The residue to notice on this target is a tryptophan in an exposed loop, with a phenylalanine from a second loop close by. Together they offer a greasy, aromatic patch, and much of what follows depends on what a binder puts against it. The target is a cupin domain-containing protein from bacteria, and the binder is a nanobody (VHH).

Target: MKEINSINIMEKFSLFENEWTPHIIGELNEQYVKLCKLKNDFVWHSHENEDELFMVFKGTLLMDFRDGRTVEVKEGEILIVPKGVEHRPHTNGEIVFNLLFEPKISNYSPSAKTLVVTLCQHFKH

Starting nanobody: EVQLVESGGGLVQPGGSLRLSCAASGYTFRFYAFGWYRQAPGKGREFVAAITNDGSTYYADSVKGRFTISRDNSKNTVYLQMNSLRAEDTAVYYCAAVLIMAGSLEYWGQGTQVTVSS

Predicted starting complex, target first:
């Protein structure tokens, strides 16, 4: 049986330095809880079939939308991006500590699931 | 749009070597993880190897020690060095890319044929 323990998020952030690479720290229902360090600009993208939650633990995340808005997500804040909404996360040169909450990759082919799981590294304590 | 073009396939004898290349074009190579997959006639597509944006590598058990995946960010190219080739390695080899922050966005190349026979 799996032990039920708390997860110290800042400790998990201390275990990696790579940027824009999600790291799975837990699973909840059919969803992953992921940590990611963000710096500078990512690319425009959308998720056709899933909503995505961003939660900031350090720094300020800037989220661009196609209507010209940029939404700031500060420490302790969340942003939920609905499915189909094109967005671009970025920062102003600082490293942002971000938690991602989103569904597992249920709509991929079996082959693509292996690549995505490799991308989302699992932590061991 | 990301486009992937494989090359380097061909006919080789057992025990031989080939190096596959996957040239990627598009906006930002560094935001993608890449993989090689293969499909033999009458079979499903099977995972071969993967490389993350930070250079970490992963291999299927059937190819460990014989195949090496690598990436050259300056040339926007991913490689698969295949050594000690066997008849069972005969397949169409596909390059795939996944956007690291958006795992639902995947792209595939057209495939390159590798044939291992005497």
């Amino acid at each position: 049986m799996k032990e039920i323990n708390s997860i110290n998020i800042m400790e998990k952030f201390s275990l990696f330095e790579n940027e824009w690479t999600p790291h799975i720290i837990g699973e909840l229902n059919e969803q992953y809880v992921k940590l990611c360090k963000l710096k500078n600009d990512f690319v425009w993208h959308s998720h056709e079939n899933e909503d995505e939650l961003f939660m900031v633990f350090k720094g300020t995340l800037l989220m661009d939308f196609r209507d010209g808005r940029t939404v700031e997500v500060k420490e302790g804040e969340i942003l939920i991006v609905p499915k189909g909404v094109e967005h671009r996360p970025h920062t102003n040169g600082e490293i942002v500590f971000n938690l991602l909450f989103e569904p597992k990759i249920s709509n991929y082919s079996p082959s693509a699931k292996t690549l995505v799981v490799t991308l989302c590294q699992h932590f061991k304590h | 749009e990301v486009q992937l073009v494989e090359s380097g396939g061909g006919l080789v004898q057992p025990g031989g070597s080939l190096r596959l290349s996957c040239a990627a074009s598009g906006y930002t190579f560094r935001f993608y993880a890449f993989g090689w997959y293969r499909q033999a006639p009458g079979k499903g597509r099977e995972f071969v190897a993967a490389i993350t944006n930070d250079g970490s590598t992963y291999y299927a058990d059937s190819v460990k020690g014989r195949f090496t995946i690598s990436r050259d960010n300056s040339k926007n190219t991913v490689y698969l060095q295949m050594n000690s080739l066997r008849a069972e390695d005969t397949a169409v080899y596909y390059c795939a890319a996944v956007l690291i922050m958006a795992g639902s966005l995947e792209y595939w190349g057209q495939g390159t044929q590798v044939t291992v026979s005497s």

The tryptophan is W20 and its neighbour is F42. Strand residues C36, L38 and L100 line the same patch, and a helix carrying L119 and H122 runs along the other side of the site. Numbering simply counts along each chain, so don't expect standard antibody positions. Everything here was computed: the structures are models, and a model also judged the binding effects, with no bench measurement behind either.

## Mutant 1: T28->H/G103->S

Both changes were in binder loops. T28, in CDR1, only grazed the target's V43, and G103, in CDR3, only grazed I105 and V116. Predicted affinity was about the same, so the best design so far was still the starting one. H28 now packed against V43, and the backbone of S103 hydrogen-bonded to Y108. These contacts probably sat too far out at the edge to matter much.

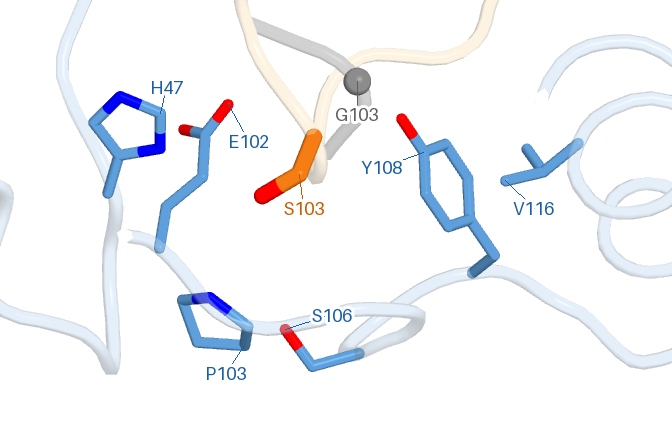
Binder change G103->S, old side chain gray and new one orange, with target residues H47, E102, P103, S106, Y108 and V116 in blue. Dashes in these pictures mark polar contacts in a single prediction; only those that persist from model to model count as bonds in the text.

## Mutant 2: A96->V/I100->V

Both residues are in CDR3. A96 had only slight contact with the target's L115, while I100 packed against W20, F42 and L119. The model saw no real difference, and neither change was kept. V96 now packed on L115, but V100 swapped L119 for P22. Valine is a slightly smaller greasy side chain than isoleucine, so a near-even trade is plausible.

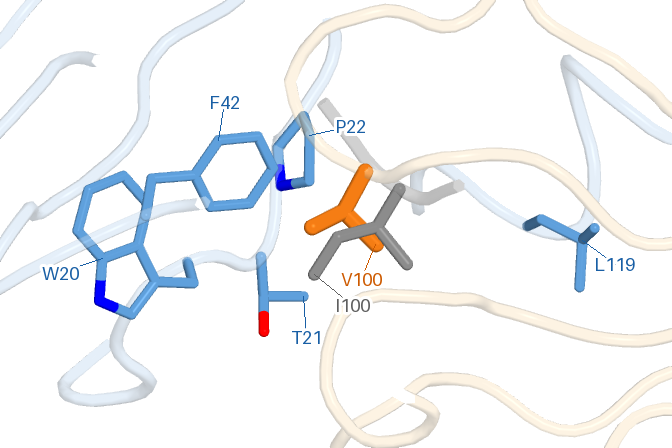
Binder change I100->V beside target residues W20, T21, P22, F42 and L119.

## Mutant 3: F31->L/Y58->I

F31, in CDR1, packed on the target's W20, F42 and V43. Y58, at the end of CDR2, packed on T118. Predicted affinity was higher, and this mutant became the best design so far. L31 kept W20 and F42 but let go of V43, while I58 reached L119 and H122. N53 also gained a side-chain hydrogen bond to the backbone of E19. The greasier residue at 58 may suit L119 better than tyrosine did, but the two changes were never separated.

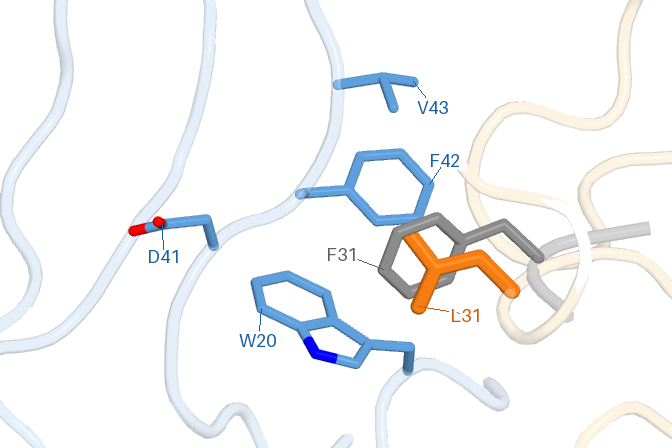
Binder change F31->L beside target residues W20, D41, F42 and V43.

## Mutant 4: L31->F/L105->I

This one put phenylalanine back at 31, where L31 was touching W20 and F42. It also changed L105, in CDR3, which had no steady contact with the target. Predicted affinity was essentially unchanged, so L31 and L105 stayed. F31 recovered V43 and I105 packed on H45, but N53 lost its bond to the E19 backbone and D54 no longer packed on N18. The gains and losses may simply have cancelled.

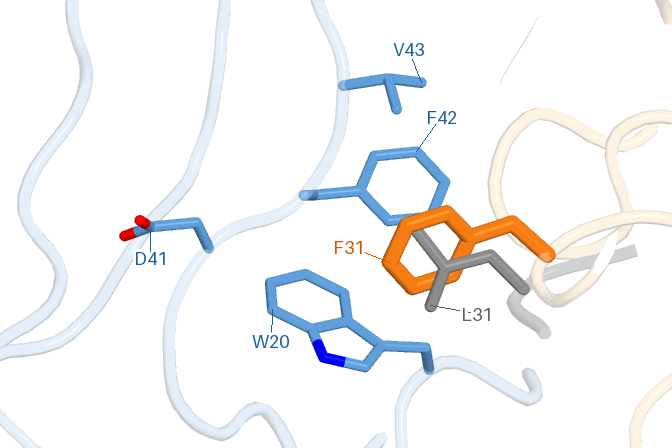
Binder change L31->F beside target residues W20, D41, F42 and V43.

## Mutant 5: A33->I/T52->V/N53->V

A33, in CDR1, was only lightly in contact with L119. In CDR2, T52 packed on F123, and N53 hydrogen-bonded to T21 and to the backbone of E19. The trio was expected to hurt, and the best design so far stood. The model gave no trustworthy pose, so there are no new contacts to read. One likely factor is that valine at 53 cannot make asparagine's side-chain hydrogen bonds.

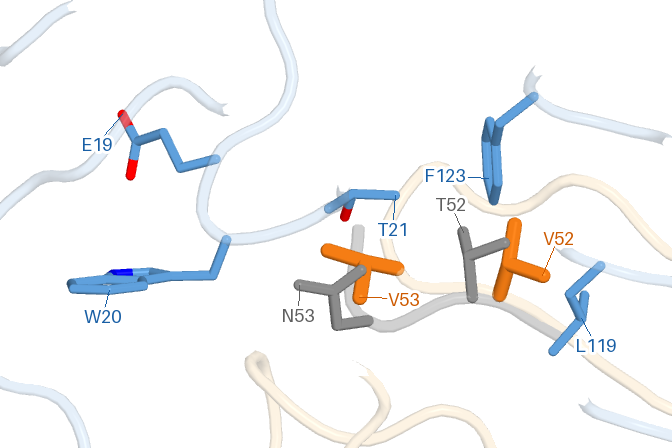
Binder changes T52->V and N53->V beside target residues E19, W20, T21, L119 and F123.

## Mutant 6: I58->F/M101->F

I58 packed on the target's L119 and H122. M101, in CDR3, sat deep in the greasy patch, touching W20, P22, C36, L38, F42 and L100. Predicted affinity rose, and both phenylalanines were carried forward. F101 kept all six contacts and added P89, while F58 packed on T118 and H122. This came despite lost hydrogen bonds from N53 to E19 and from D54 to N18. Larger aromatic side chains probably fill this greasy surface better, though the credit is shared.

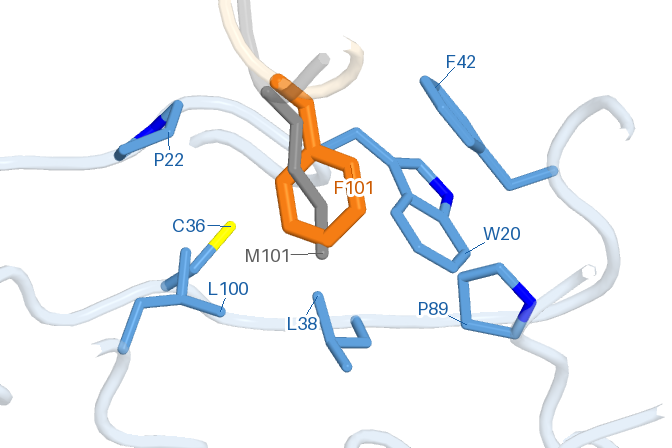
Binder change M101->F beside target residues W20, P22, C36, L38, F42, P89 and L100.

## Mutant 7: A102->I/G103->F/E106->T

All three are in CDR3. A102 packed on the target's F42 and H45. G103 offered only a backbone hydrogen bond to Y108, and E106 packed on Y108 and S109 and hydrogen-bonded to S109. The combination was expected to help, and it became the best design so far. I102 packed on H45 and H47, T106 moved to A112, and F103 met P22, K34, L119, C120 and F123. The likeliest reason is the large greasy side chain placed where glycine had none, but the three came as a set.

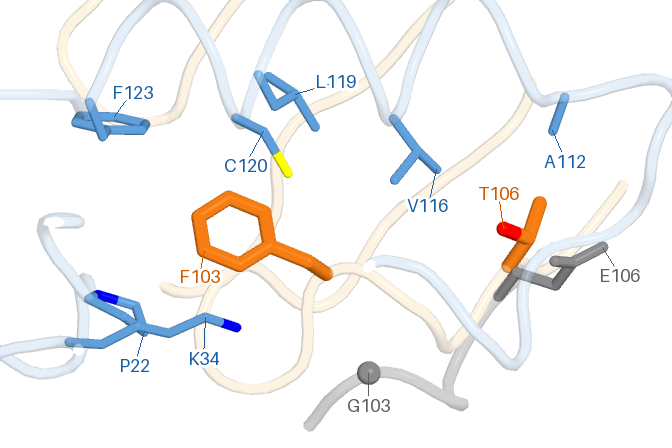
Binder changes G103->F and E106->T, the old binder laid onto the new pose, with target residues P22, K34, A112, V116, L119, C120 and F123.

## Mutant 8: Y32->F/T52->I/I100->L

Y32, in CDR1, had no steady target contact. T52 packed on L119, H122 and F123, and I100 on T21, L119 and F123. Predicted affinity was much lower, so none of the three was kept. I52 held the same three residues, but L100 kept only L119, and S56 lost its hydrogen bond to H122. Isoleucine and leucine are equally greasy, so side-chain chemistry alone doesn't explain so large a drop.

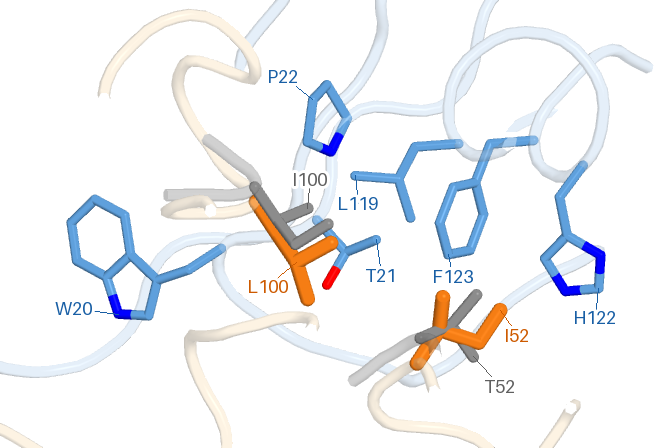
Binder changes T52->I and I100->L beside target residues W20, T21, P22, L119, H122 and F123.

## Mutant 9: L31->W/D54->I/S56->Q

L31 was still against W20 and F42. In CDR2, D54 hydrogen-bonded to the target's H122 and packed on F123, and S56 also bonded to and packed on H122. These changes were expected to hurt badly, and the best design so far was untouched. No reliable pose came back. Isoleucine at 54 cannot hydrogen-bond through its side chain, so losing that link to H122 is a reasonable suspect, but tryptophan at 31 could equally be to blame.

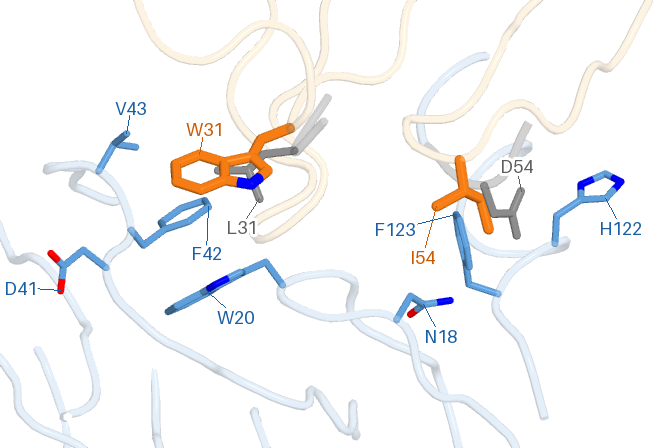
Binder changes L31->W and D54->I beside target residues N18, W20, D41, F42, V43, H122 and F123.

## Mutant 10: F34->L/D54->F/S104->Q

F34, in CDR1, just reached L115. D54 was bonded to H122 and packed on F123, as before, and S104, in CDR3, packed on N107. The result was a large predicted loss, and all three changes were dropped. F54 packed on N18 instead, L34 had no steady contact, and Q104 made only passing contact with S46 and Y108. T52 also let go of L119 and H122. Phenylalanine lacks aspartate's charge and hydrogen bonding, which may be part of the problem.

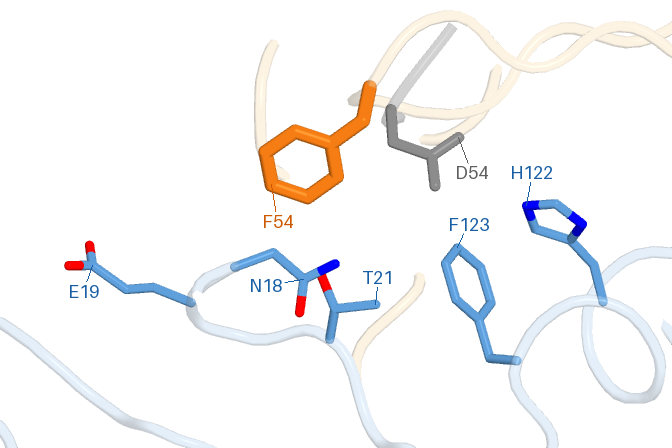
Binder change D54->F beside target residues N18, E19, T21, H122 and F123.

## Mutant 11: D54->E/F58->V

This was a milder swap at 54, keeping the negative charge. Alongside it went F58, which packed on T118 and H122. Even so, predicted affinity fell a long way, and D54 and F58 stayed. E54 bonded to and packed on N18 rather than H122, and V58 kept T118 only. Valine is much smaller than phenylalanine, so lost packing at 58 probably contributed, with the share due to 54 unknown.

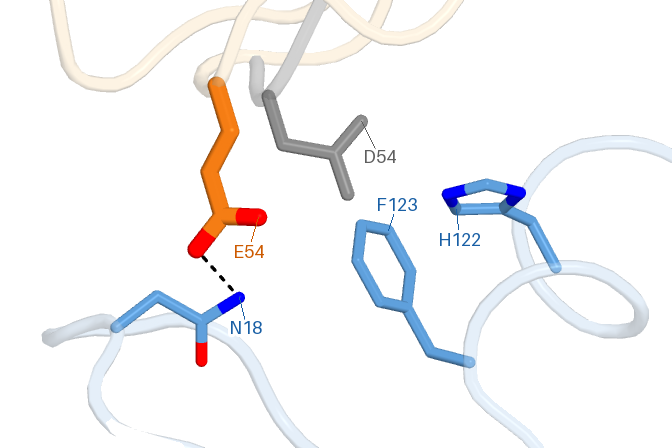
Binder change D54->E beside target residues N18, H122 and F123.

## Mutant 12: L99->F/F101->L

These two CDR3 neighbours both faced the greasy patch. L99 packed on F42, and F101 was surrounded by W20, P22, C36, L38, F42, H45, F54 and L100. The pair was expected to hurt severely, so the best design so far kept its L99 and F101. With no dependable pose, the contacts can't say why. Leucine at 101 gives up an aromatic ring beside W20 and F42, which may have cost something.

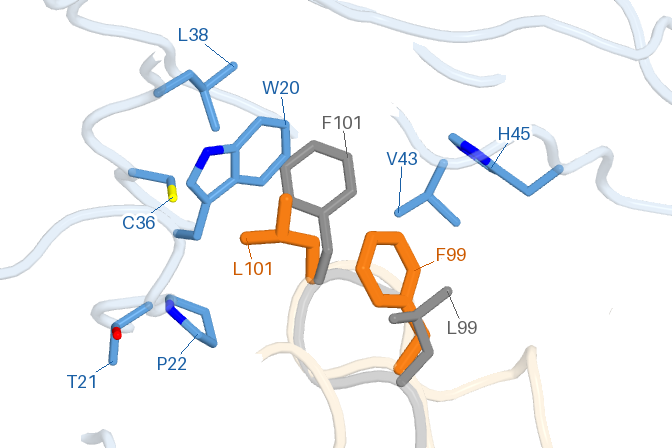
Binder changes L99->F and F101->L beside target residues W20, T21, P22, C36, L38, V43 and H45.

## Mutant 13: T52->I/I100->L/L105->D

The 52 and 100 changes from mutant 8 came back, this time with L105->D instead of Y32->F. T52 packed on L119, H122 and F123, I100 on T21, L119 and F123, and L105 lightly on H45. Predicted affinity was higher, and this became the best design so far. The pose shifted: I52 packed on L119 and F123, L100 on V116 and L119, and D105 formed a salt bridge with K113. That pairing of opposite charges is a likely help, but whether it rescued the other two changes, or Y32->F had spoiled them, can't be told.

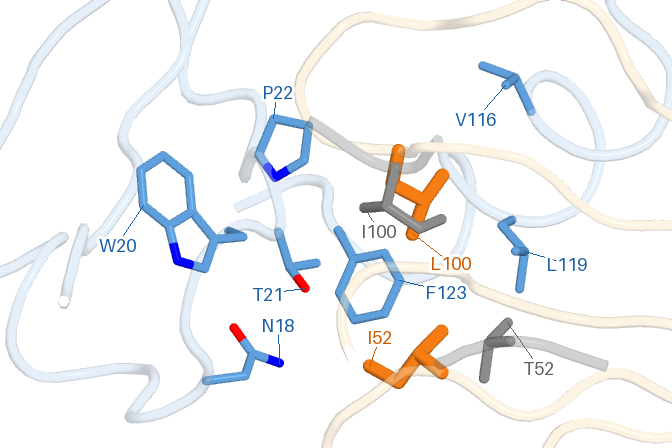
Binder changes T52->I and I100->L beside target residues N18, W20, T21, P22, V116, L119 and F123.

## Mutant 14: I52->T/I102->S

I52 was packed on L119 and F123, and I102 on F42, H45 and H47. This mutant restored the original threonine at 52 and put serine at 102. Predicted affinity was far lower, so both isoleucines stayed. T52 kept F123 but lost L119, and S102 had only weak contact with K34, H45, H47 and E102. Both new side chains are smaller and more polar, which probably cost greasy packing.

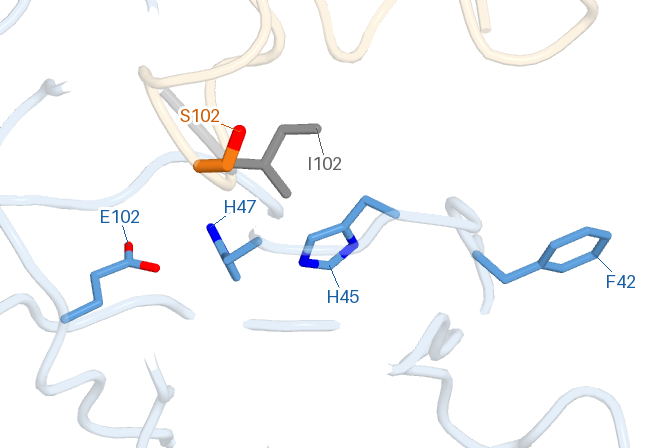
Binder change I102->S beside target residues F42, H45, H47 and E102.

## Mutant 15: L100->V/F101->M/D105->K

L100 packed on V116 and L119, F101 on W20, C36, L38, F42 and L100 of the target, and D105 held its salt bridge with K113. The set was expected to hurt badly, and nothing was carried forward. V100 moved to P22 and F123, M101 lost L38, and K105 hardly met Y108. Lysine cannot pair with another lysine, so the lost salt bridge is one likely cause among three changes.

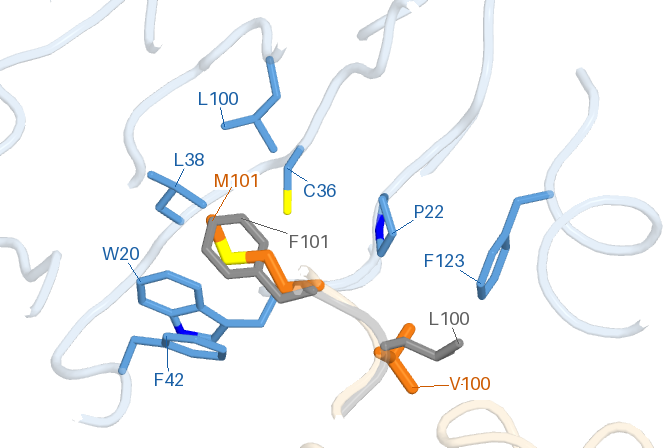
Binder changes L100->V and F101->M beside target residues W20, P22, C36, L38, F42, L100 and F123.

## Mutant 16: A97->D/F101->Q/I102->R

A97, in CDR3, had slight contact with L115. F101 and I102 were in the greasy contacts just described. Predicted affinity dropped sharply, and the best design so far was unchanged. The model offered no pose worth trusting. Putting polar or charged side chains among greasy neighbours is the likely fault, though no single change was isolated.

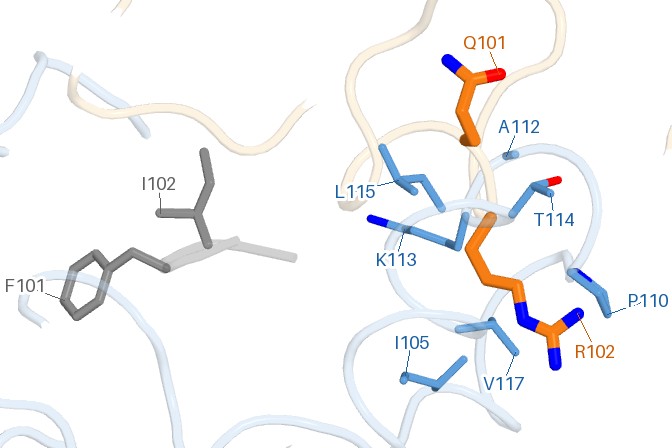
Binder changes F101->Q and I102->R, laid onto the earlier design's pose, with target residues I105, P110, A112, K113, T114, L115 and V117.

## What this target wants

The overall best was mutant 13, with a predicted affinity far higher than the starting design's and a confidently modelled interface.

Final design: EVQLVESGGGLVQPGGSLRLSCAASGYTFRLYAFGWYRQAPGKGREFVAAIINDGSTFYADSVKGRFTISRDNSKNTVYLQMNSLRAEDTAVYYCAAVLLFIFSDTYWGQGTQVTVSS

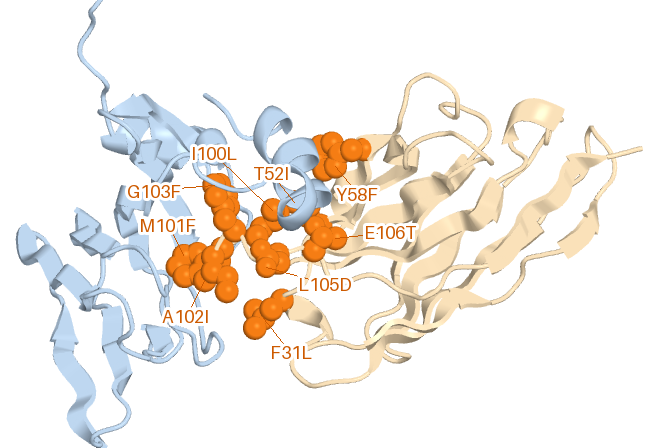
The whole final complex, target pale blue and binder pale orange, with side chains that differ from the start as orange spheres.

The predictions favor a greasy CDR3 core. Position 101 wants phenylalanine against W20, C36, L38, F42 and L100; leucine, methionine and glutamine there all appeared in mutants that lost badly, always with other changes. Position 102 wants isoleucine over F42, H45 and H47, not serine or arginine. Phenylalanine at 103 came in with a winning set, whereas serine made no difference.

Around the helix, 58 did best as phenylalanine, and valine looked too small. Isoleucine at 52 and leucine at 100 won alongside D105 but lost alongside F32, so treat them as dependent on context. At 31, leucine and phenylalanine looked interchangeable, while tryptophan came with a large loss.

At the polar edge, keep N53 and D54, which in the final model bond to the E19 backbone and to N18. Every replacement tried there sat in a losing mutant, though never alone. At 105, a negative charge facing K113 is favored and a positive one is best avoided.